# Varying an antibody Fv against an Omp19 domain-containing protein

Target sequence: MRALLLLLTLATPVRAQDAITADEFQAHVEGRTLTYGAPGQPPYGIEHYFPNRRVIWAFLGSDDCLEGTWHAKGPPESPAICFDYEDDLGPQCWRFFRDGDGLRAEFLGEGGGLTLYELKDEENGLVCGGVGV

Starting Fv: VH: QITLKESGPTLVKPTQTLTLTCTFSGFSLSTKGVSVSWIRQPPGKALEWLASIGRSDSGTNNPSLKSRLTVTKDTSKNQVVLTMTNMDPVDTATYYCARGRRKAKPPIFFDVWGQGTLVTVSS VL: DIQMTQSPSSLSTSVGDRVTITCRASQGISFNLAWYQQKPGKAPKLLIYAASVLQSGVASRFSGSGSGTDFTFTISSLQPEDVATYFCQQSFNDPYTFGQGTKLEIK

Backbone model:
């Protein structure tokens, strides 16, 4: 009796270069206030990350802060990091990558092509209801 | 379904005060990141932003018109009111109200517009 | 105030052609740019926000790109229903300002 050995060739999945996991994202952002935008441009917005995957986002110069949560979806090695804000627009999903000591975020919505970079900031505070006055 | 509609006089005389009301439905100005703006378009010319008001009771006005503009809201009626003093024939335009949104990344702006109302300033 | 300079002012081309419209900001505005379509006698309709993101329900032949000061709007294959005036608008700082528009016609 000859057992038929079926050689299963596992196709290695093509994964996004330098995409970070949910744990890596959480370790990078937790307890921090990060500024996002395009390199060499004024800041686009600011987000503070709480320990329980809660966030507060503000556009630069906005009086309103948007509270939300984040969670991971899809393959653990290349997850979508999805944010649910109190803006009633449903979740928005991003894929995060290392960019030097910071992060690069690629929008996964329709149209695509939007990329936000973590910017070096000096002393940005997240001030809901007023900015620096 | 989200809608906005402008109402008010279509003819005013020079020096008079224009009052326009935007009545909207399907959303609330109590929602963070939501605003209603007034935008005008003179015949054949570019759009000009006039004023915005959101969850805060204080609005923002175009600095070029700041002393002439007042924007207020009645959240219980889903209404925003624009008052513009000392009207002049150059203020003849179609006046729109529009919803502004600042969705946390990425942002959306003026995503729903009213049909507009033509205001003619003439002796 | 941030001045938005749009080019060309008018364009006449054929169904199926690729259309390109540019918009330049007088200062850096990051990704804070929207594109609108306005048909005669109608209110503007939002097509693209954040420079490159399609508004829900907008056809995929419309696209946008750019950041900072230089932005491009593209129609990949012009359709008869695309006859309109197209405007850019910066949402970076009040007063929010609009380009002068590009009138698009079909030959």
């Amino acid at each position: 009796m000859r057992a038929l050995l079926l050689l299963l060739t596992l196709a290695t999945p093509v994964r996004a270069q330098d995409a970070i996991t949910a744990d890596e994202f959480q370790a990078h952002v937790e307890g921090r206030t990060l500024t996002y935008g395009a390199p060499g441009q004024p800041p686009y917005g600011i987000e503070h990350y709480f320990p329980n995957r809660r966030v507060i986002w503000a556009f630069l110069g906005s009086d309103d802060c948007l509270e939300g949560t984040w969670h991971a979806k899809g393959p653990p090695e290349s997850p979508a990091i999805c944010f649910d804000y109190e803006d009633d627009l449903g979740p928005q999903c991003w894929r995060f990558f290392r960019d030097g000591d910071g992060l690069r975020a690629e929008f996964l919505g329709e149209g695509g092509g939007l990329t936000l970079y973590e910017l070096k900031d000096e002393e940005n505070g997240l001030v809901c209801g007023g900015v620096g006055v | 379904q989200i809608t906005l509609k402008e109402s008010g006089p279509t003819l005013v005389k020079p020096t008079q005060t224009l009052t326009l009301t935007c009545t909207f439905s399907g959303f609330s100005l109590s929602t963070k990141g939501v605003s209603v703006s007034w935008i005008r378009q003179p015949p054949g010319k570019a759009l000009e932003w006039l004023a915005s008001i959101g969850r805060s009771d204080s609005g923002t006005n175009n600095p070029s018109l700041k002393s002439r503009l007042t924007v207020t809201k009645d959240t219980s009626k889903n209404q925003v009111v624009l008052t513009m003093t000392n009207m002049d024939p150059v203020d003849t335009a179609t006046y729109y109200c529009a919803r502004g949104r600042r969705k946390a990344k990425p942002p959306i702006f003026f995503d729903v517009w009213g049909q507009g109302t033509l205001v003619t300033v003439s002796s | 105030d941030i001045q938005m300079t749009q080019s060309p002012s008018s364009l006449s081309t054929s169904v199926g052609d690729r259309v390109t419209i540019t918009c330049r900001a007088s200062q850096g505005i990051s990704f804070n740019l929207a594109w609108y379509q306005q048909k005669p006698g109608k209110a503007p309709k939002l097509l693209i926000y954040a420079a490159s993101v399609l508004q829900s329900g907008v056809a995929s032949r419309f696209s946008g790109s750019g950041s900072g000061t230089d932005f491009t709007f593209t129609i990949s294959s012009l359709q008869p229903e695309d006859v309109a005036t197209y405007f850019c608008q910066q949402s970076f700082n009040d007063p929010y300002t609009f380009g002068q528009g590009t009138k698009l016609e079909i030959k």

The target was an alkaline proteinase inhibitor/outer membrane lipoprotein Omp19 domain-containing protein from Rhodobacterales. Its strands presented the aromatic residues Y44, W57, F59, W94 and F107 along with acidic E47, and its loops added D64, E86, D87 and E110. Heavy CDR-H3 lay across the strands, flanked by CDR-H1 and the light-chain loops.

Every structure and binding outcome here was computed, and none was measured. Residues are numbered sequentially along each chain, and the antibody's are marked heavy or light.

## Light G28A

Light G28, in CDR-L1, only grazed target Q41 and P42. With alanine there, predicted binding was essentially unchanged. The new methyl group rested on target P42, apparently too minor a contact to matter, and the starting design stayed in place.

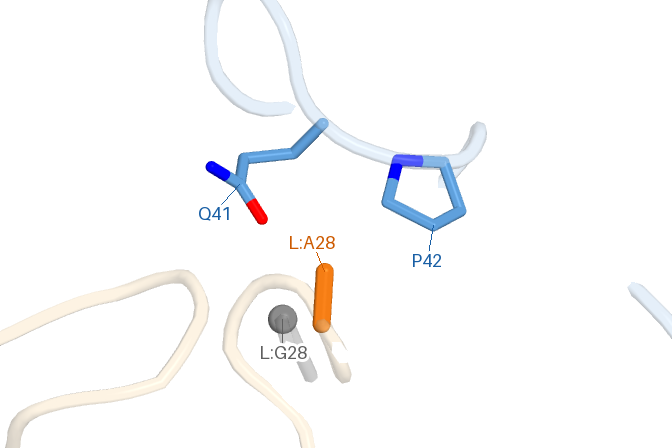
Light G28A near target Q41 and P42, with the old side chain in gray, the new one in orange and target residues in blue. Dashes in these pictures mark polar contacts in a single prediction; only those that persist from model to model count as bonds in the text.

## Heavy P106I

Heavy P106, in CDR-H3, lay against target F107. Replacing it with isoleucine improved predicted binding, making this the best design so far.

The isoleucine only brushed target Y44, F59, Q92, F107 and L114. However, the backbone of heavy K105 gained a hydrogen bond to target Y44, and heavy K32 and A104 both met target L66. Proline restricts the backbone, so its removal may have let the neighbouring residues settle better.

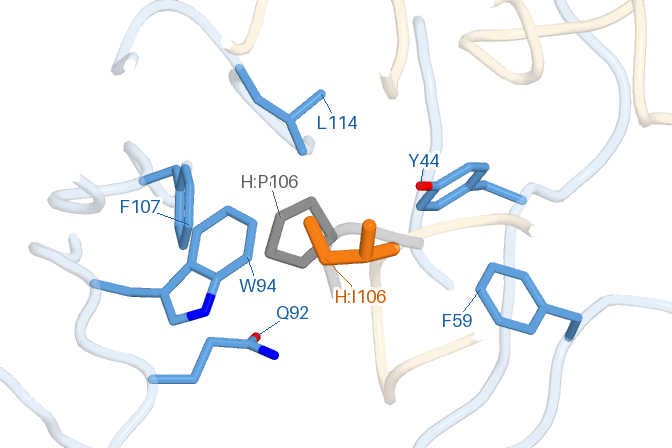
Heavy P106I among target Y44, F59, Q92, W94, F107 and L114.

## Heavy P107V + light S56Y

Heavy P107 sat against target Y44 and F59, while light S56, in CDR-L2, just reached target E110. Changing them to valine and tyrosine, respectively, was predicted to be deleterious, and neither mutation was kept.

Although heavy I106 closed in on target F107, the valine lost Y44 while retaining F59, and the tyrosine added no firm contact. The proline ring may fit the aromatic pair better, but either mutation could have been responsible.

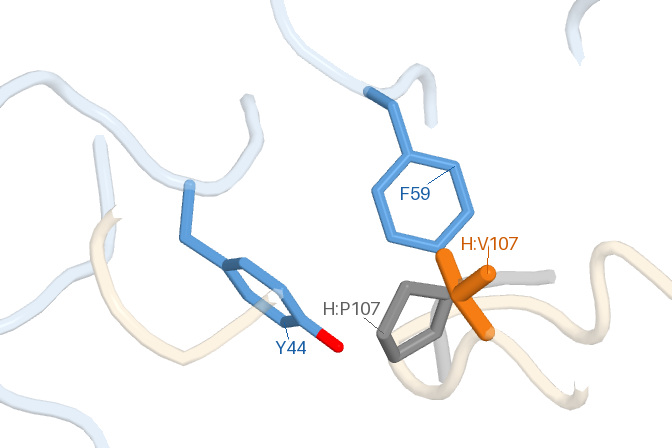
Heavy P107V with target Y44 and F59.

## Light S52N + light S56N

In the best design so far, light S52 in CDR-L2 touched target G113 and hydrogen-bonded to the backbone of G113 and L114. Light S56 skimmed target E110. When both serines became asparagine, computed binding went down, and the pair was dropped. The asparagines made the same contacts, which therefore do not explain the decline.

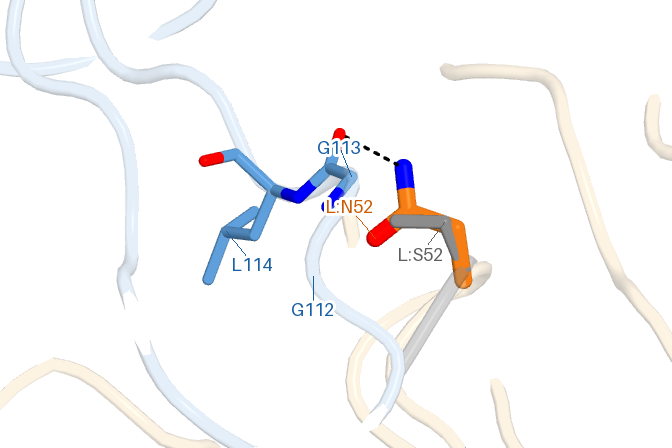
Light S52N beside target G112, G113 and L114.

## Light S52R

This design changed only light S52, the partner of the target backbone at G113 and L114, to arginine. The predicted effect was negative, so serine stayed. Arginine still touched target G113 but made neither hydrogen bond, probably because its polar end extended too far.

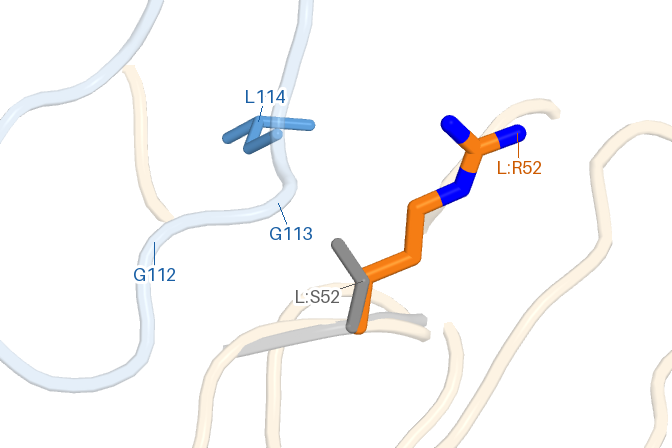
Light S52R beside target G112, G113 and L114.

## Light A50W

Light A50, in CDR-L2, made glancing contact with target Y44 and L114. Tryptophan was predicted to be roughly neutral and was not carried forward.

It hydrogen-bonded to target Y44 and pressed against W94, F107 and L114, while light S52 gained a bond to the backbone of target G112. Yet heavy P107, light F31 and light N32 all lost their packing on target Y44. The gains and losses seem to have cancelled.

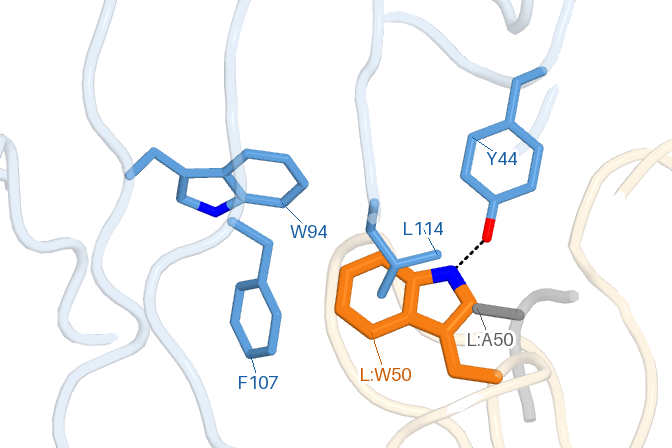
Light A50W among target Y44, W94, F107 and L114.

## Heavy K105L

Heavy K105, in CDR-H3, lay along target W57 and W94, formed a salt bridge with E47 and hydrogen-bonded to Y85. Its backbone bonded to target Y44. Leucine in its place greatly reduced predicted binding, and lysine was retained.

Leucine kept the backbone bond and nestled against target W57, F83, W94 and L116, but the links to E47 and Y85 disappeared. This pocket probably needs both parts of lysine: a hydrocarbon stem for the rings and a charged tip for the glutamate.

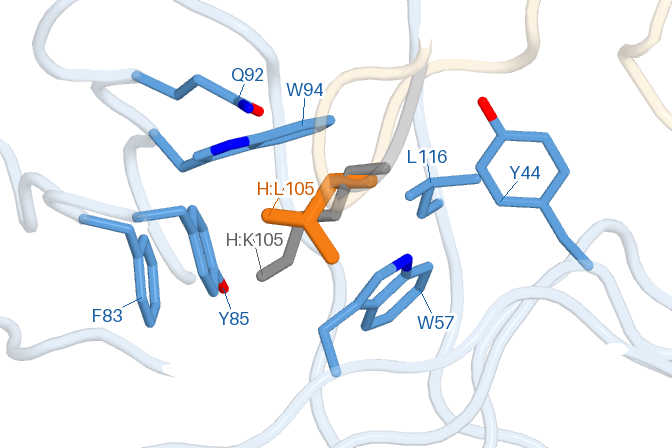
Heavy K105L among target Y44, W57, F83, Y85, W94 and L116.

## Heavy K32Y

From CDR-H1, heavy K32 formed a salt bridge with target E86, bonded to the C65 backbone and touched L66. Computed binding fell with tyrosine there, so the mutation was left out. The ring contacted target D64, L66 and D87 but replaced neither polar interaction, suggesting that these acidic loops prefer a positive charge.

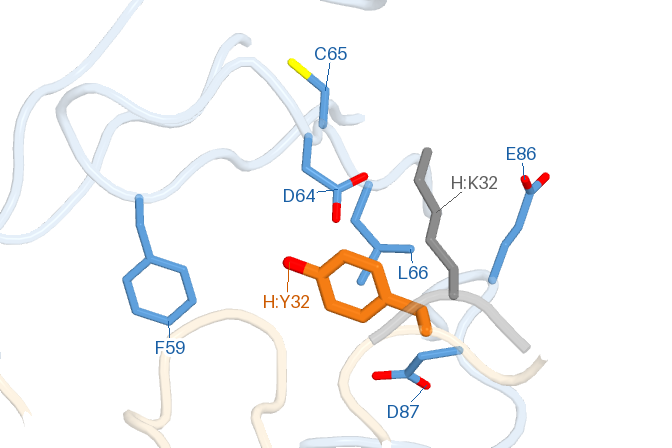
Heavy K32Y near target D64, C65, L66, E86 and D87.

## Light S52K

Lysine took the place of light S52, which bonded to the backbone of target G113 and L114. Predicted binding was reduced, and the best design so far stood.

Lysine touched target G113 without either hydrogen bond. Elsewhere, light S56 gained a bond to target E110, and light F92 lost target P42. Asparagine, arginine and lysine are all larger than serine, so limited room could account for all three results.

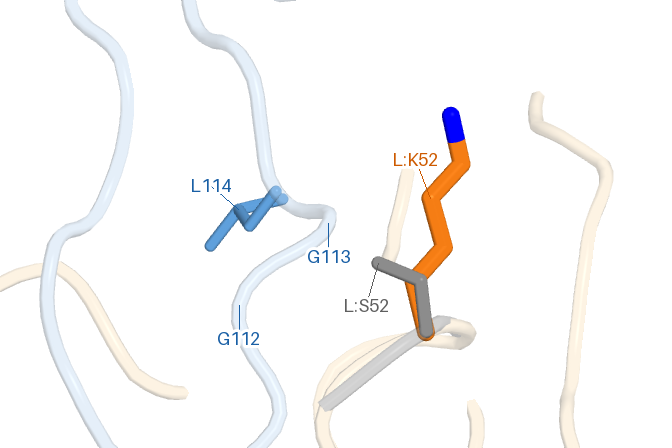
Light S52K beside target G112, G113 and L114.

## Heavy R102I

Heavy R102, in CDR-H3, leaned on target F59. Its mutation to isoleucine had a negative predicted effect and was discarded. Isoleucine kept that contact, but heavy P107 lost its own with target F59. A few gains elsewhere did not compensate, perhaps because a positive charge had also been removed near acidic target loops.

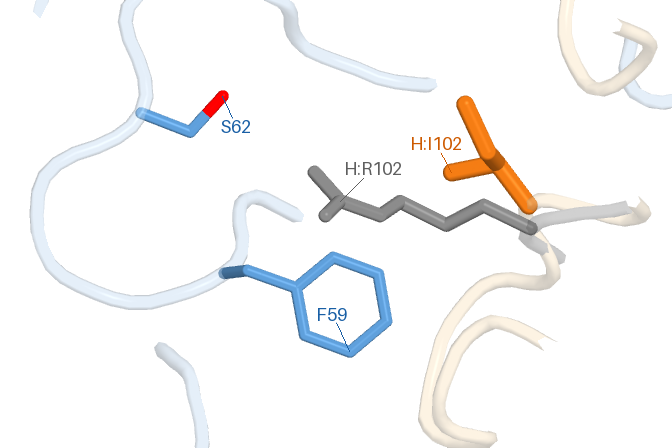
Heavy R102I with target F59 and S62.

## Heavy R102G

Another design exchanged the same arginine, resting on target F59, for glycine. Computed binding went down here too, and arginine remained. Glycine left target F59 and only grazed D87 and L89. Both replacements fit the idea that arginine contributed through its reach and charge.

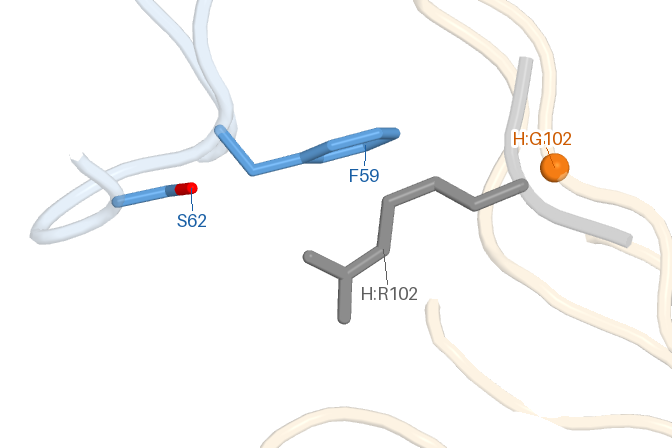
Heavy R102G with target F59 and S62.

## Heavy A104G

Heavy A104, in CDR-H3, touched target W57, L66 and Y85, and its backbone bonded to Q92. Glycine was predicted to be beneficial, and the mutation joined heavy P106I in the best design so far.

Glycine gave up those contacts for a backbone bond to target D87. The backbones of heavy K103 and K105 now bonded to target Q92, and heavy I106 settled on target F107, although light S52 lost its bond to target L114. Glycine's flexibility probably allowed a loop shape worth more than the lost packing.

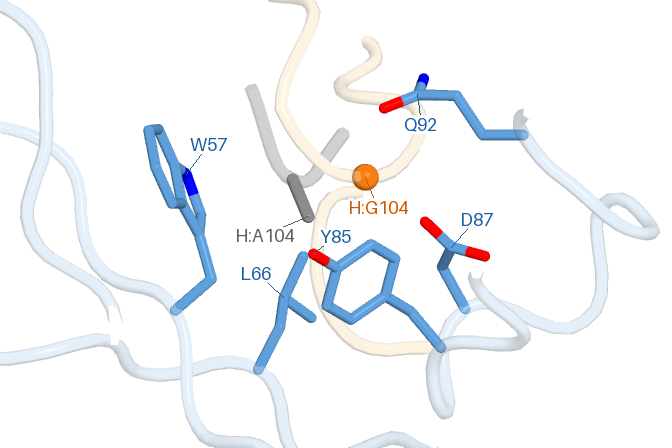
Heavy A104G among target W57, L66, Y85, D87 and Q92.

## Heavy F109R + light N32H

Heavy F109, in CDR-H3, had no lasting contact with the target, while light N32, in CDR-L1, rested on target Y44. With arginine and histidine in their respective places, computed binding went up, and both were carried forward.

The histidine spanned target Y44 and F59, whereas the new arginine made no consistent target contact. Heavy R102 also reached target L66, and light S56 bonded to target E110. A ring meeting both aromatics is a plausible explanation, but neither mutation was tried alone.

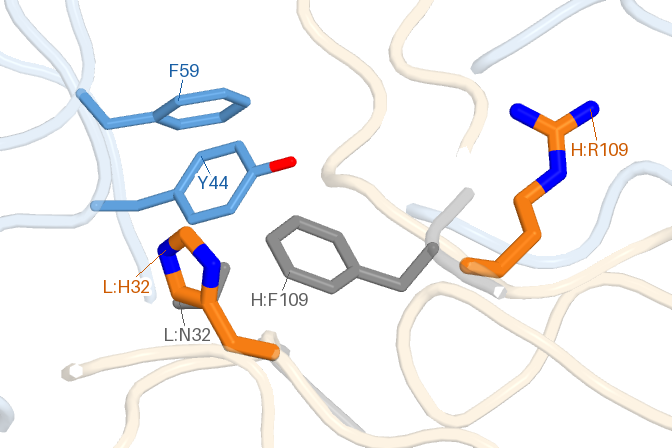
Light N32H + heavy F109R with target Y44 and F59.

## Heavy P107W + light S56K

Heavy P107 still lay against target Y44 and F59, and light S56 now hydrogen-bonded to target E110. Substituting tryptophan and lysine, respectively, reduced predicted binding, and both were dropped.

Like valine earlier, tryptophan held target F59 but lost Y44. Lysine scarcely reached target E110 despite its opposite charge. Either loss, or the accompanying shifts in other contacts, may have caused the decline.

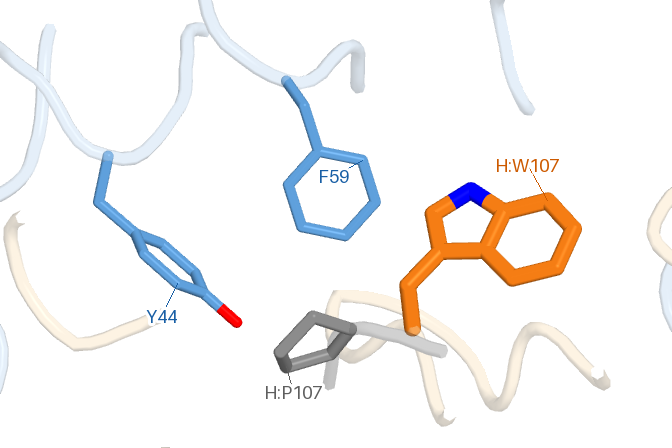
Heavy P107W with target Y44 and F59.

## Heavy A104G + P106I + F109R with light N32H

The best design overall carried these four mutations, and its predicted binding was far better than that of the starting Fv. Its interface was modelled with confidence.

Final Fv: VH: QITLKESGPTLVKPTQTLTLTCTFSGFSLSTKGVSVSWIRQPPGKALEWLASIGRSDSGTNNPSLKSRLTVTKDTSKNQVVLTMTNMDPVDTATYYCARGRRKGKIPIRFDVWGQGTLVTVSS VL: DIQMTQSPSSLSTSVGDRVTITCRASQGISFHLAWYQQKPGKAPKLLIYAASVLQSGVASRFSGSGSGTDFTFTISSLQPEDVATYFCQQSFNDPYTFGQGTKLEIK

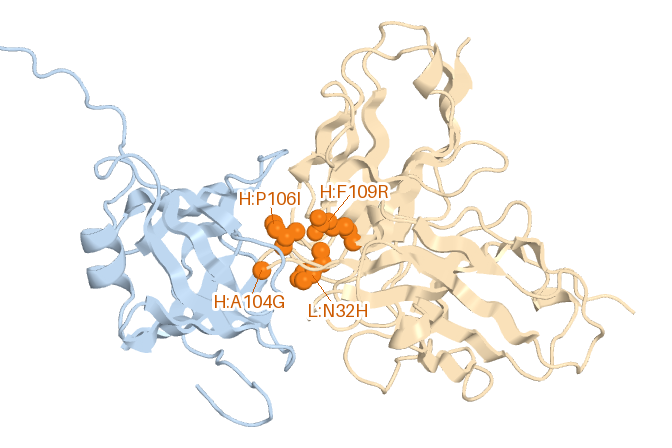
The whole final complex, with the target in pale blue, the Fv in pale orange and side chains that differ from the start as orange spheres.

## What this target wants from a binder

The predictions favored positive side chains facing the target's acids. The clearest case was heavy K105, which reached past target W57 and W94 to E47. Heavy K32 and R102 also resisted replacement. In the final model both formed salt bridges with target D64, and heavy K32 formed another with target E86.

In CDR-H3, the predictions favored glycine at heavy 104 and isoleucine over proline at heavy 106, apparently for the backbone hydrogen bonds they allowed. The best design covered target Y44 and F59 with the compact rings of heavy P107 and light H32, though both positions were varied only alongside other mutations. A small hydrogen-bonding serine suited light 52, next to the target's glycine-rich loop.

The predictions argued against trading the interface's positive charges for hydrophobic packing or lengthening light 52. They also showed no benefit from bulk at light 50 that displaced other residues from target Y44.